The starting design is a 72-residue minibinder with three helices, which lays its second helix across holo-[acyl-carrier-protein] synthase from Actinomycetaceae.

Target sequence: MRDPRPDRAVLAQGSGVDLVGVADFAQRVGAPGSAFPRVFTDAEWASCLGLDEGWSVERVNAGGPALGPRAGESLAARWAAKEAAVKAWSAILIGQAPPIHPEELDWSEIEVVHDLWRRPLLRFRGRVGARLDELAESLDAELDWSLSLSHDSGFALALVHVLAFGARPDTPGPQ

Starting binder: GTVKISKDRLEQALRTIADPDSNPPVGLFRLSWLNEVGKTPKLEGETVEITDEELEDLKARVVAAYEERKAR

Backbone model:
């Protein structure tokens, strides 16, 4: 016996890509007064900062770098992912107001996490999560997110794709 | 005297001190932020003023938290 899925279709989709220069990014993160402390969750910081060796109180007090090279790369990839996610959901809303005003966006509510197989994926929290739930409800759809990360030659890249799945419309209208 | 510190950086340092399970490398990164206080006039976002004595106390508390969590 099978439970066939009802008529489902992709009602909307969006893609976002972002490319981050790791050296430039690491300089911005380390700059006094930078806004980046609130961009990443404690879990994201912990995942990235533990990647490098030689980290000590003595090195930090002697003026050592704020980020090691692997931490910088990993944080840059997460930043690219957050920016790519915003671009992806904005692409679903072409011609409509953004779900969150840019000056109200809490970037830590777009979180990069890893599954048991160490694959990256997005988790949306707080106000961002609530507004994306409202978007899905307004489309009568479920949102399916995919994330791909890469880094090479001093750059980090993120690709985000979002699909809105729902019942087939009788007459496709503006989305 | 007094110095200006990013409110966000201050709050994250305080959370590191308060969280008994904070990751030790995160504590060291917060110390690096405190060591930069007062070294450039360019600050982004909301700031607060603290005394030099308060800043040194914060550094000492971050180091103490780091050493404690590292030793477990």
């Amino acid at each position: 016996m099978r439970d066939p899925r009802p008529d489902r279709a992709v009602l909307a989709q969006g893609s976002g890509v972002d490319l981050v220069g790791v050296a430039d990014f690491a300089q911005r993160v380390g700059a006094p007064g930078s806004a980046f402390p609130r961009v990443f969750t404690d879990a994201e910081w912990a995942s990235c900062l533990g990647l490098d060796e030689g980290w000590s109180v003595e090195r930090v007090n002697a003026g050592g770098p704020a980020l090691g090279p692997r931490a910088g790369e990993s944080l840059a990839a997460r930043w690219a992912a957050k920016e790519a996610a915003v671009k992806a959901w904005s692409a679903i809303l072409i011609g409509q107001a953004p779900p969150i005003h840019p000056e109200e966006l809490d970037w830590s509510e777009i979180e990069v996490v890893h599954d048991l197989w160490r694959r990256p994926l997005l988790r949306f929290r707080g106000r961002v999560g609530a507004r994306l739930d409202e978007l899905a409800e307004s489309l009568d759809a479920e949102l399916d997110w995919s994330l791909s990360l890469s880094h090479d030659s001093g750059f980090a890249l993120a690709l985000v794709h979002v699909l809105a799945f729902g019942a087939r419309p009788d007459t496709p209208g503006p989305q | 005297g007094t110095v200006k510190i990013s409110k966000d950086r201050l709050e994250q340092a305080l959370r590191t001190i308060a969280d008994p399970d904070s990751n030790p490398p995160v504590g060291l990164f917060r110390l690096s932020w405190l060591n930069e206080v007062g070294k450039t006039p360019k600050l982004e976002g909301e700031t607060v003023e603290i005394t030099d004595e308060e800043l040194e106390d914060l550094k000492a508390r971050v180091v103490a938290a780091y050493e404690e969590r590292k030793a477990r």

All structures and binding outcomes here are computed predictions, not measurements.

On binder helix 2, Pro25, Val26, Leu28, Phe29 and Leu31 cover a hydrophobic target patch that includes Trp45, Leu49, Trp55, Val57 and Val60. Binder helix 1 and the loop after helix 2 meet the target stretch from Ala31 to Arg38, while helix 3 leans on target Val57. Each step modifies the template, meaning the best design so far.

## Step 1: position 33

With p.Trp33Leu, predicted binding is much weaker. Binder Trp33, on helix 2, rests against target Pro37, whereas the variant cannot be placed reliably. Proline rings pair well with aromatic faces, and leucine probably cannot replace that broad surface.

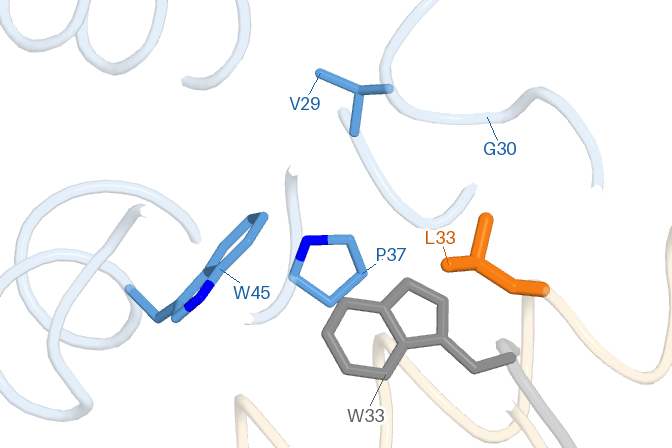
The p.Trp33Leu site, with the old side chain gray, the new one orange and target residues, including Pro37 and Trp45, blue. Only one of the repeated predictions is pictured each time, with dashes for its possible hydrogen bonds; the discussion ignores those that don't recur across predictions.

## Step 2: positions 29 and 42

The pair p.Phe29Glu and p.Lys42Asp underperforms badly in silico, leaving no trustworthy pose. Binder Phe29 sits among target Trp45, Leu49, Ala66 and Leu67, while binder loop residue Lys42 has no stable partner. Burying a charge in that greasy patch is the likelier problem, though the changes are not separated.

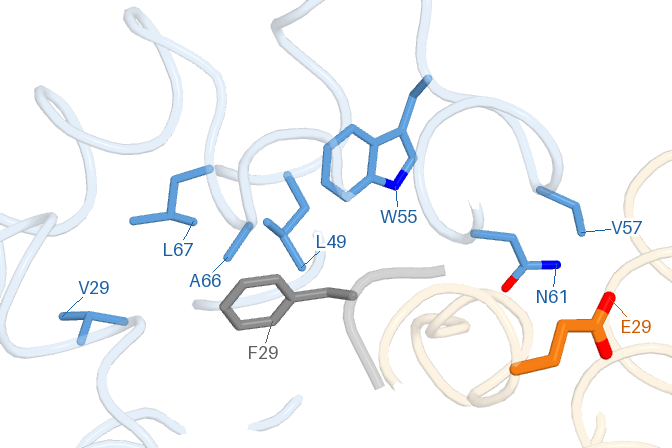
The p.Phe29Glu change overlaid on the earlier pose, with target Leu49, Trp55, Ala66 and Leu67.

## Step 3: position 25

The p.Pro25Ile variant is predicted to bind far better and becomes the template. Near the start of binder helix 2, proline contacts target Leu49 and Gly50; isoleucine keeps Leu49 and trades Gly50 for Trp55. Its branched side chain seems to cover the hydrophobic patch more fully.

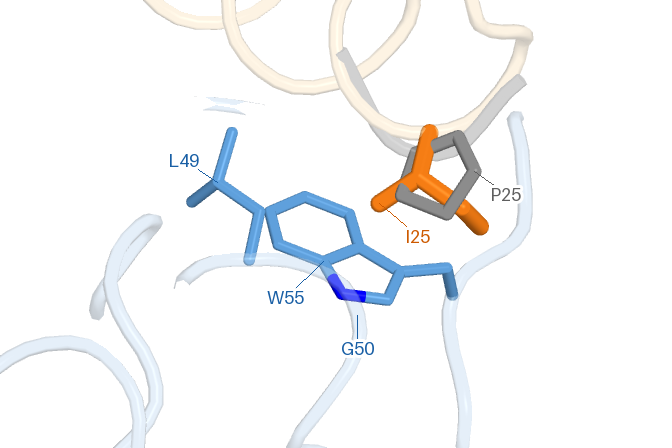
The p.Pro25Ile change beside target Leu49, Gly50 and Trp55.

## Step 4: position 66

Predicted binding is far weaker after p.Tyr66Met. The tyrosine on binder helix 3 lies against target Val57, which methionine only grazes. A rigid ring probably covers this valine better than a flexible chain does.

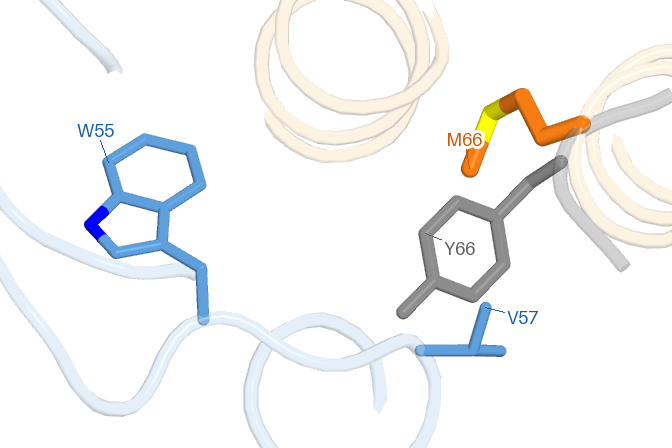
The p.Tyr66Met change with target Trp55 and Val57.

## Step 5: position 9

With p.Arg9Asp, the design is predicted to bind much worse. Arg9, on binder helix 1, hydrogen bonds to the backbone of target Ala31 and lies along Pro32 and Pro37. Aspartate only brushes Pro32, and the binder shifts, bringing its Trp33 against that proline. Losing arginine's reach and hydrogen bond donors plausibly explains the drop.

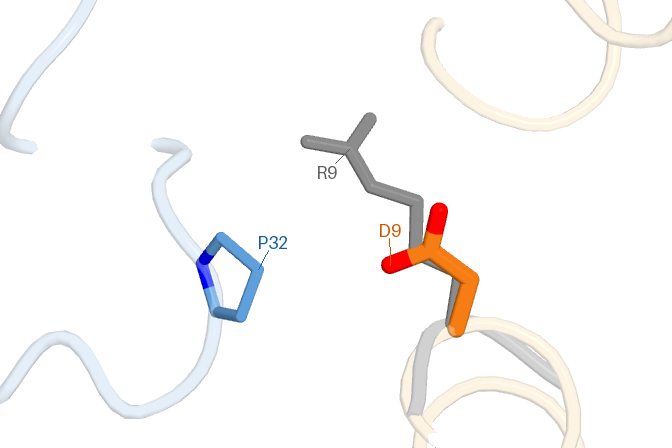
The p.Arg9Asp change near target Pro32, with the old binder overlaid on the new pose.

## Step 6: position 67

The change p.Glu67Asp underperforms in silico. Glutamate on binder helix 3 just reaches target Val57, and the shorter aspartate makes no lasting contact. So marginal an interaction does not clearly explain the loss.

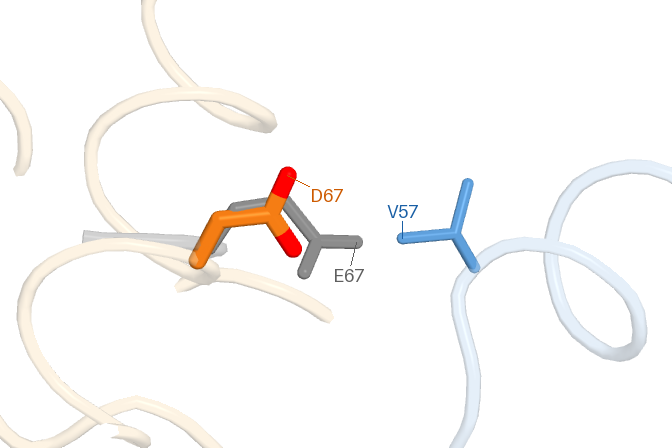
The p.Glu67Asp change and target Val57.

## Step 7: positions 25 and 29

Combining p.Ile25Ala and p.Phe29Tyr makes predicted binding weaker. Binder Ala25 keeps target Leu49 but loses Trp55. Binder Tyr29 retains the ring's contacts and adds a hydrogen bond to the backbone of target Val29. The lost tryptophan contact would fit step 3, but burying a hydroxyl could also carry a cost.

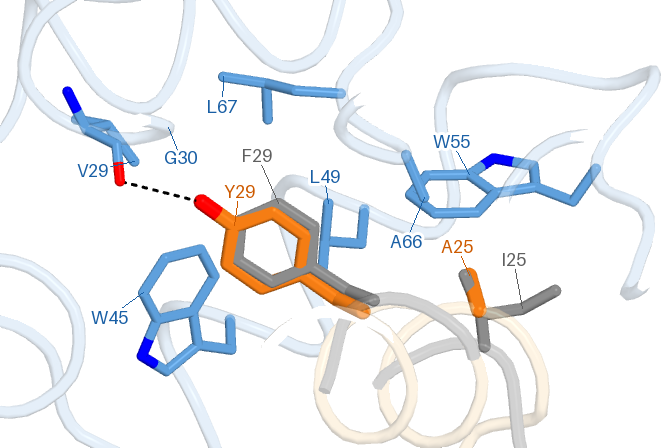
The p.Ile25Ala and p.Phe29Tyr changes among target Val29, Trp45, Leu49 and Trp55.

## Step 8: position 36

The p.Glu36Leu variant is predicted to bind far worse, and its placement becomes uncertain. Glu36, on binder helix 2, only skims target Pro32, so the contacts do not account for an effect this large.

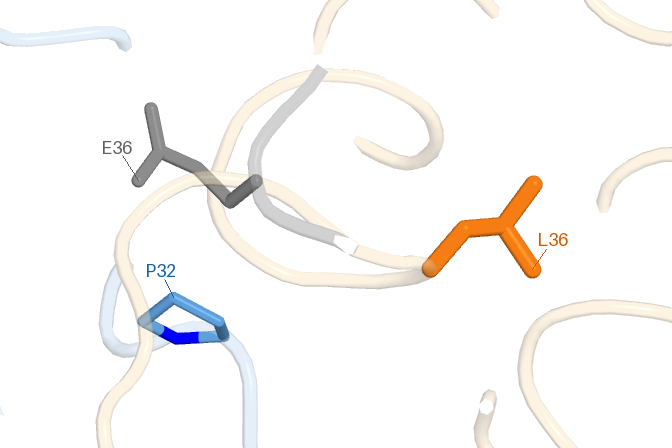
The p.Glu36Leu change overlaid on the earlier pose, near target Pro32.

## Step 9: position 8

Predicted binding is stronger with p.Asp8Phe, which joins Ile25 in the template. Aspartate on binder helix 1 forms a salt bridge with target Arg38; phenylalanine instead lies against both Pro37 and Arg38. Their nonpolar carbons may reward a ring more than an exposed charge pair is worth.

Elsewhere, binder Arg9 leaves target Pro32 and gains a hydrogen bond to the Ser34 backbone, while binder Glu44 picks up target Ala35.

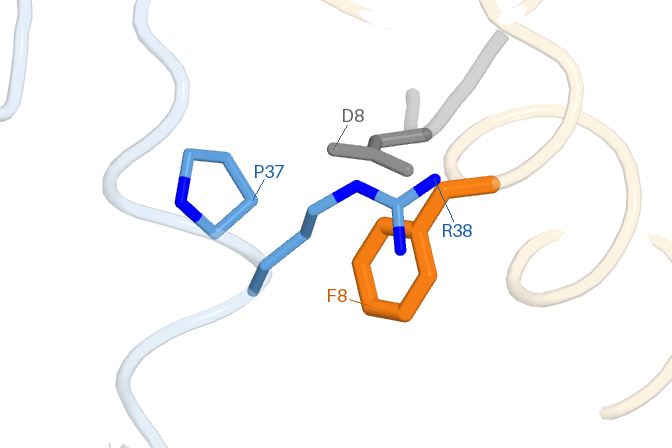
The p.Asp8Phe change beside target Pro37 and Arg38.

## Step 10: positions 28 and 44

Together, p.Leu28Gly and p.Glu44Lys underperform severely in silico, and no dependable pose emerges. Binder Leu28 contacts target Trp55, Ser56 and Val57, and binder loop residue Glu44 meets target Ala35. Glycine removes a hydrophobic side chain and may loosen helix 2, while lysine reverses a charge. Either could be responsible.

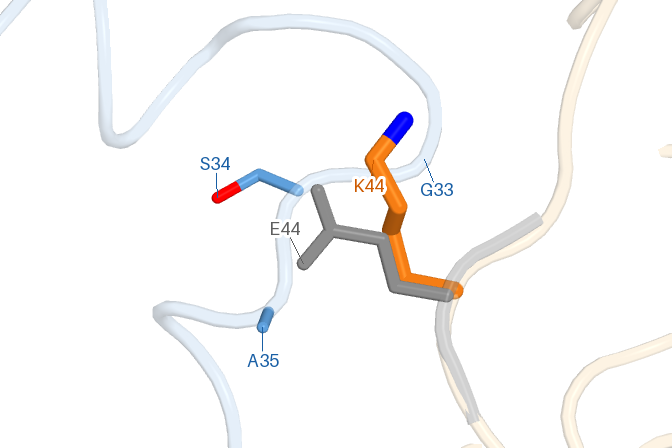
The p.Glu44Lys change overlaid on the earlier pose, with target Gly33, Ser34 and Ala35.

## Step 11: positions 15 and 31

After p.Arg15Lys and p.Leu31Arg, predicted binding is much weaker. In the template, Arg15 on binder helix 1 forms a salt bridge with target Asp42, and binder Leu31 touches target Val60. Neither replacement holds a contact, and the binder sits differently. A charge facing valine is a plausible cause, as is lysine's shorter reach.

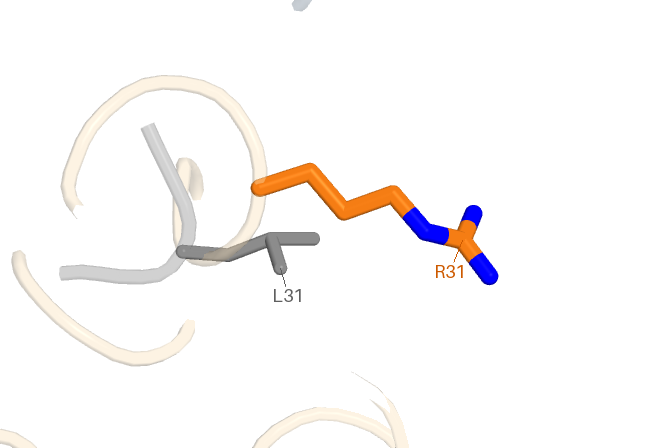
The p.Leu31Arg change, with the old binder overlaid on the new pose.

## Step 12: positions 32 and 67

A design carrying p.Ser32Met and p.Glu67Leu is predicted to bind far worse. Met32, on binder helix 2, settles against target Val60, which serine only brushes, while binder Leu67 loses the faint contact with target Val57. Meanwhile binder Val26 loses target Trp45, and binder Phe29 loses target Ala66 and Leu67. The bulkier methionine may wedge the helix away, although it is not tested alone.

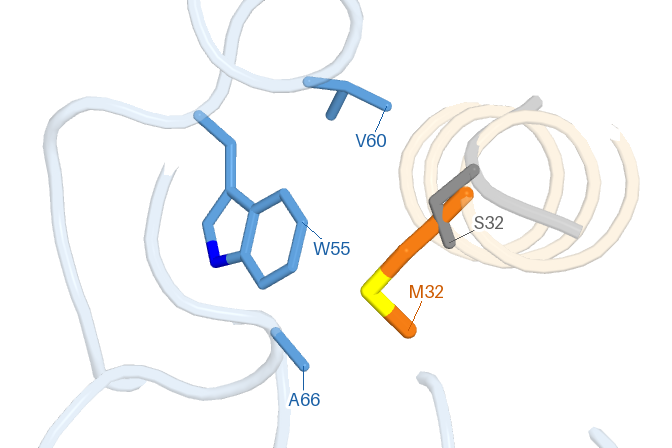
The p.Ser32Met change among target Trp55, Val60 and Ala66.

## Step 13: positions 8 and 40

The combination of p.Phe8Asp and p.Thr40Ser underperforms in silico. Binder position 8 loses target Pro37 and Arg38 without recovering its original salt bridge, and binder Arg9 loses its bond to target Ser34. In the binder loop, Ser40 lacks threonine's methyl group and no longer holds target Pro32. Both changes may contribute.

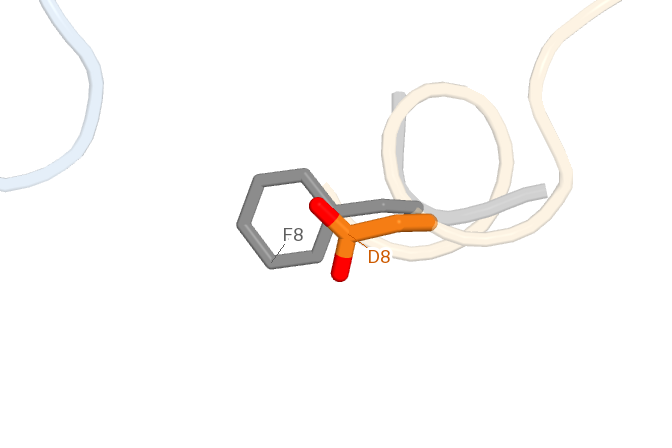
The p.Phe8Asp change, with the old binder overlaid on the new pose.

## Step 14: positions 43 and 63

Predicted binding is essentially unchanged with p.Leu43Tyr and p.Val63Glu, so the template stays. In the binder loop, Leu43 has no stable partner, but tyrosine reaches target Gly33. Binder Glu44 also gains a backbone-to-backbone hydrogen bond with Gly33 and contact with target Ser34. On binder helix 3, Glu63 meets target Val57 as valine does, and a charge there may cancel a gain in the loop.

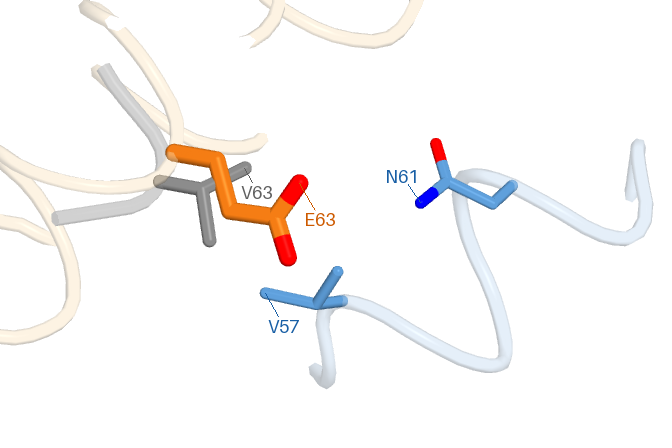
The p.Val63Glu change with target Val57 and Asn61.

## Step 15: position 8

The p.Phe8Tyr variant is predicted to bind worse. The binder's ring still lies against target Pro37 and Arg38, and tyrosine adds a hydrogen bond to the Pro37 backbone. The contacts alone do not explain the loss; perhaps the bond fails to repay stripping water from the hydroxyl.

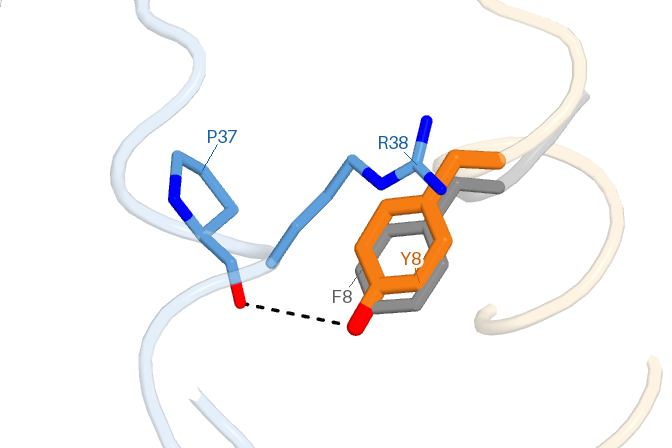
The p.Phe8Tyr change beside target Pro37 and Arg38.

## Step 16: position 35

With p.Asn35Ser, predicted binding is much weaker. Asn35, on binder helix 2, hydrogen bonds to target Asn61, which serine hardly reaches. Serine is polar too, but apparently too short for this partner.

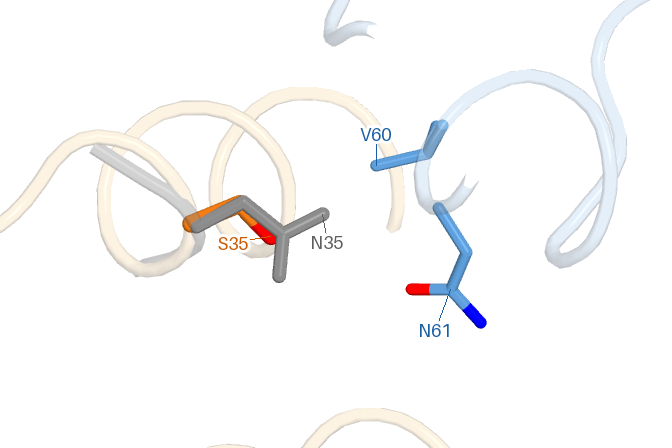
The p.Asn35Ser change near target Val60 and Asn61.

## Step 17: position 36

Applied to the current template, p.Glu36Leu underperforms heavily in silico. Binder Glu36 now rests against target Pro32, and the leucine variant again has no reliable placement. The repeat of step 8 suggests a preference for a polar or acidic residue, though the mechanism remains unclear.

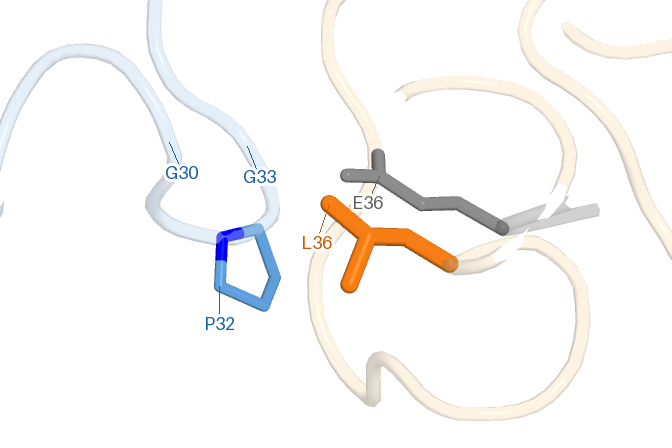
The p.Glu36Leu change with target Gly30, Pro32 and Gly33.

## Step 18: positions 13 and 43

The pair p.Ala13Val and p.Leu43Tyr outperforms the template in silico, and both are kept. Position 13, on binder helix 1, has no persistent target contact before or after. Binder Tyr43 again reaches target Gly33, and binder Glu44 gains the same backbone bond to Gly33 and contact with Ser34 as in step 14. That recurrence points to tyrosine as the source of the loop contacts, but Val13 may share in the predicted gain.

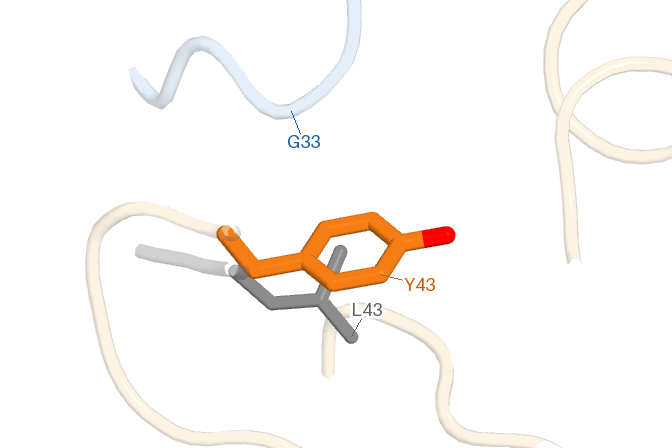
The p.Leu43Tyr change beside target Gly33.

## The resulting design

The best design comes from step 18 and carries p.Asp8Phe, p.Ala13Val, p.Pro25Ile and p.Leu43Tyr. It is predicted to bind far better than the start, with a confidently modelled interface.

Final binder: GTVKISKFRLEQVLRTIADPDSNPIVGLFRLSWLNEVGKTPKYEGETVEITDEELEDLKARVVAAYEERKAR

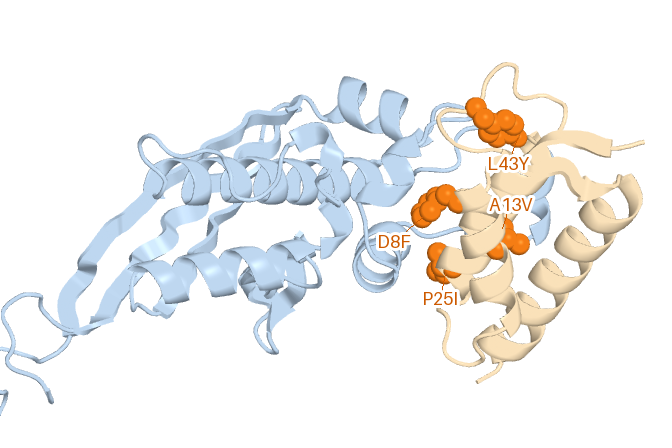
The whole final complex, with the target pale blue, the binder pale orange and side chains that differ from the start as orange spheres.

## What this target wants

The predictions favor a hydrophobic face on binder helix 2 (Ile25, Val26, Leu28, Phe29 and Leu31) against the target patch around Trp45, Leu49, Trp55 and Val60. They also favor aromatic rings nearby: binder Phe8 and Trp33 on target Pro37, and binder Tyr66 on target Val57.

Polar positions appear to need reach. Binder Arg9 bonds to the target backbone and binder Asn35 to target Asn61, while binder Arg15 and Arg30 pair with target Asp42, although neither salt bridge is tested alone. Glutamate is preferred at binder positions 36 and 67. The favored binder loop sets Thr40, Tyr43 and Glu44 along target Pro32 to Ala35.

The predictions argue against shortening these side chains and, less certainly because those changes come in pairs, against charging the hydrophobic face or adding bulk at binder position 32. An extra hydrogen bond is no guarantee either: at binder position 8, phenylalanine is predicted to bind better than tyrosine.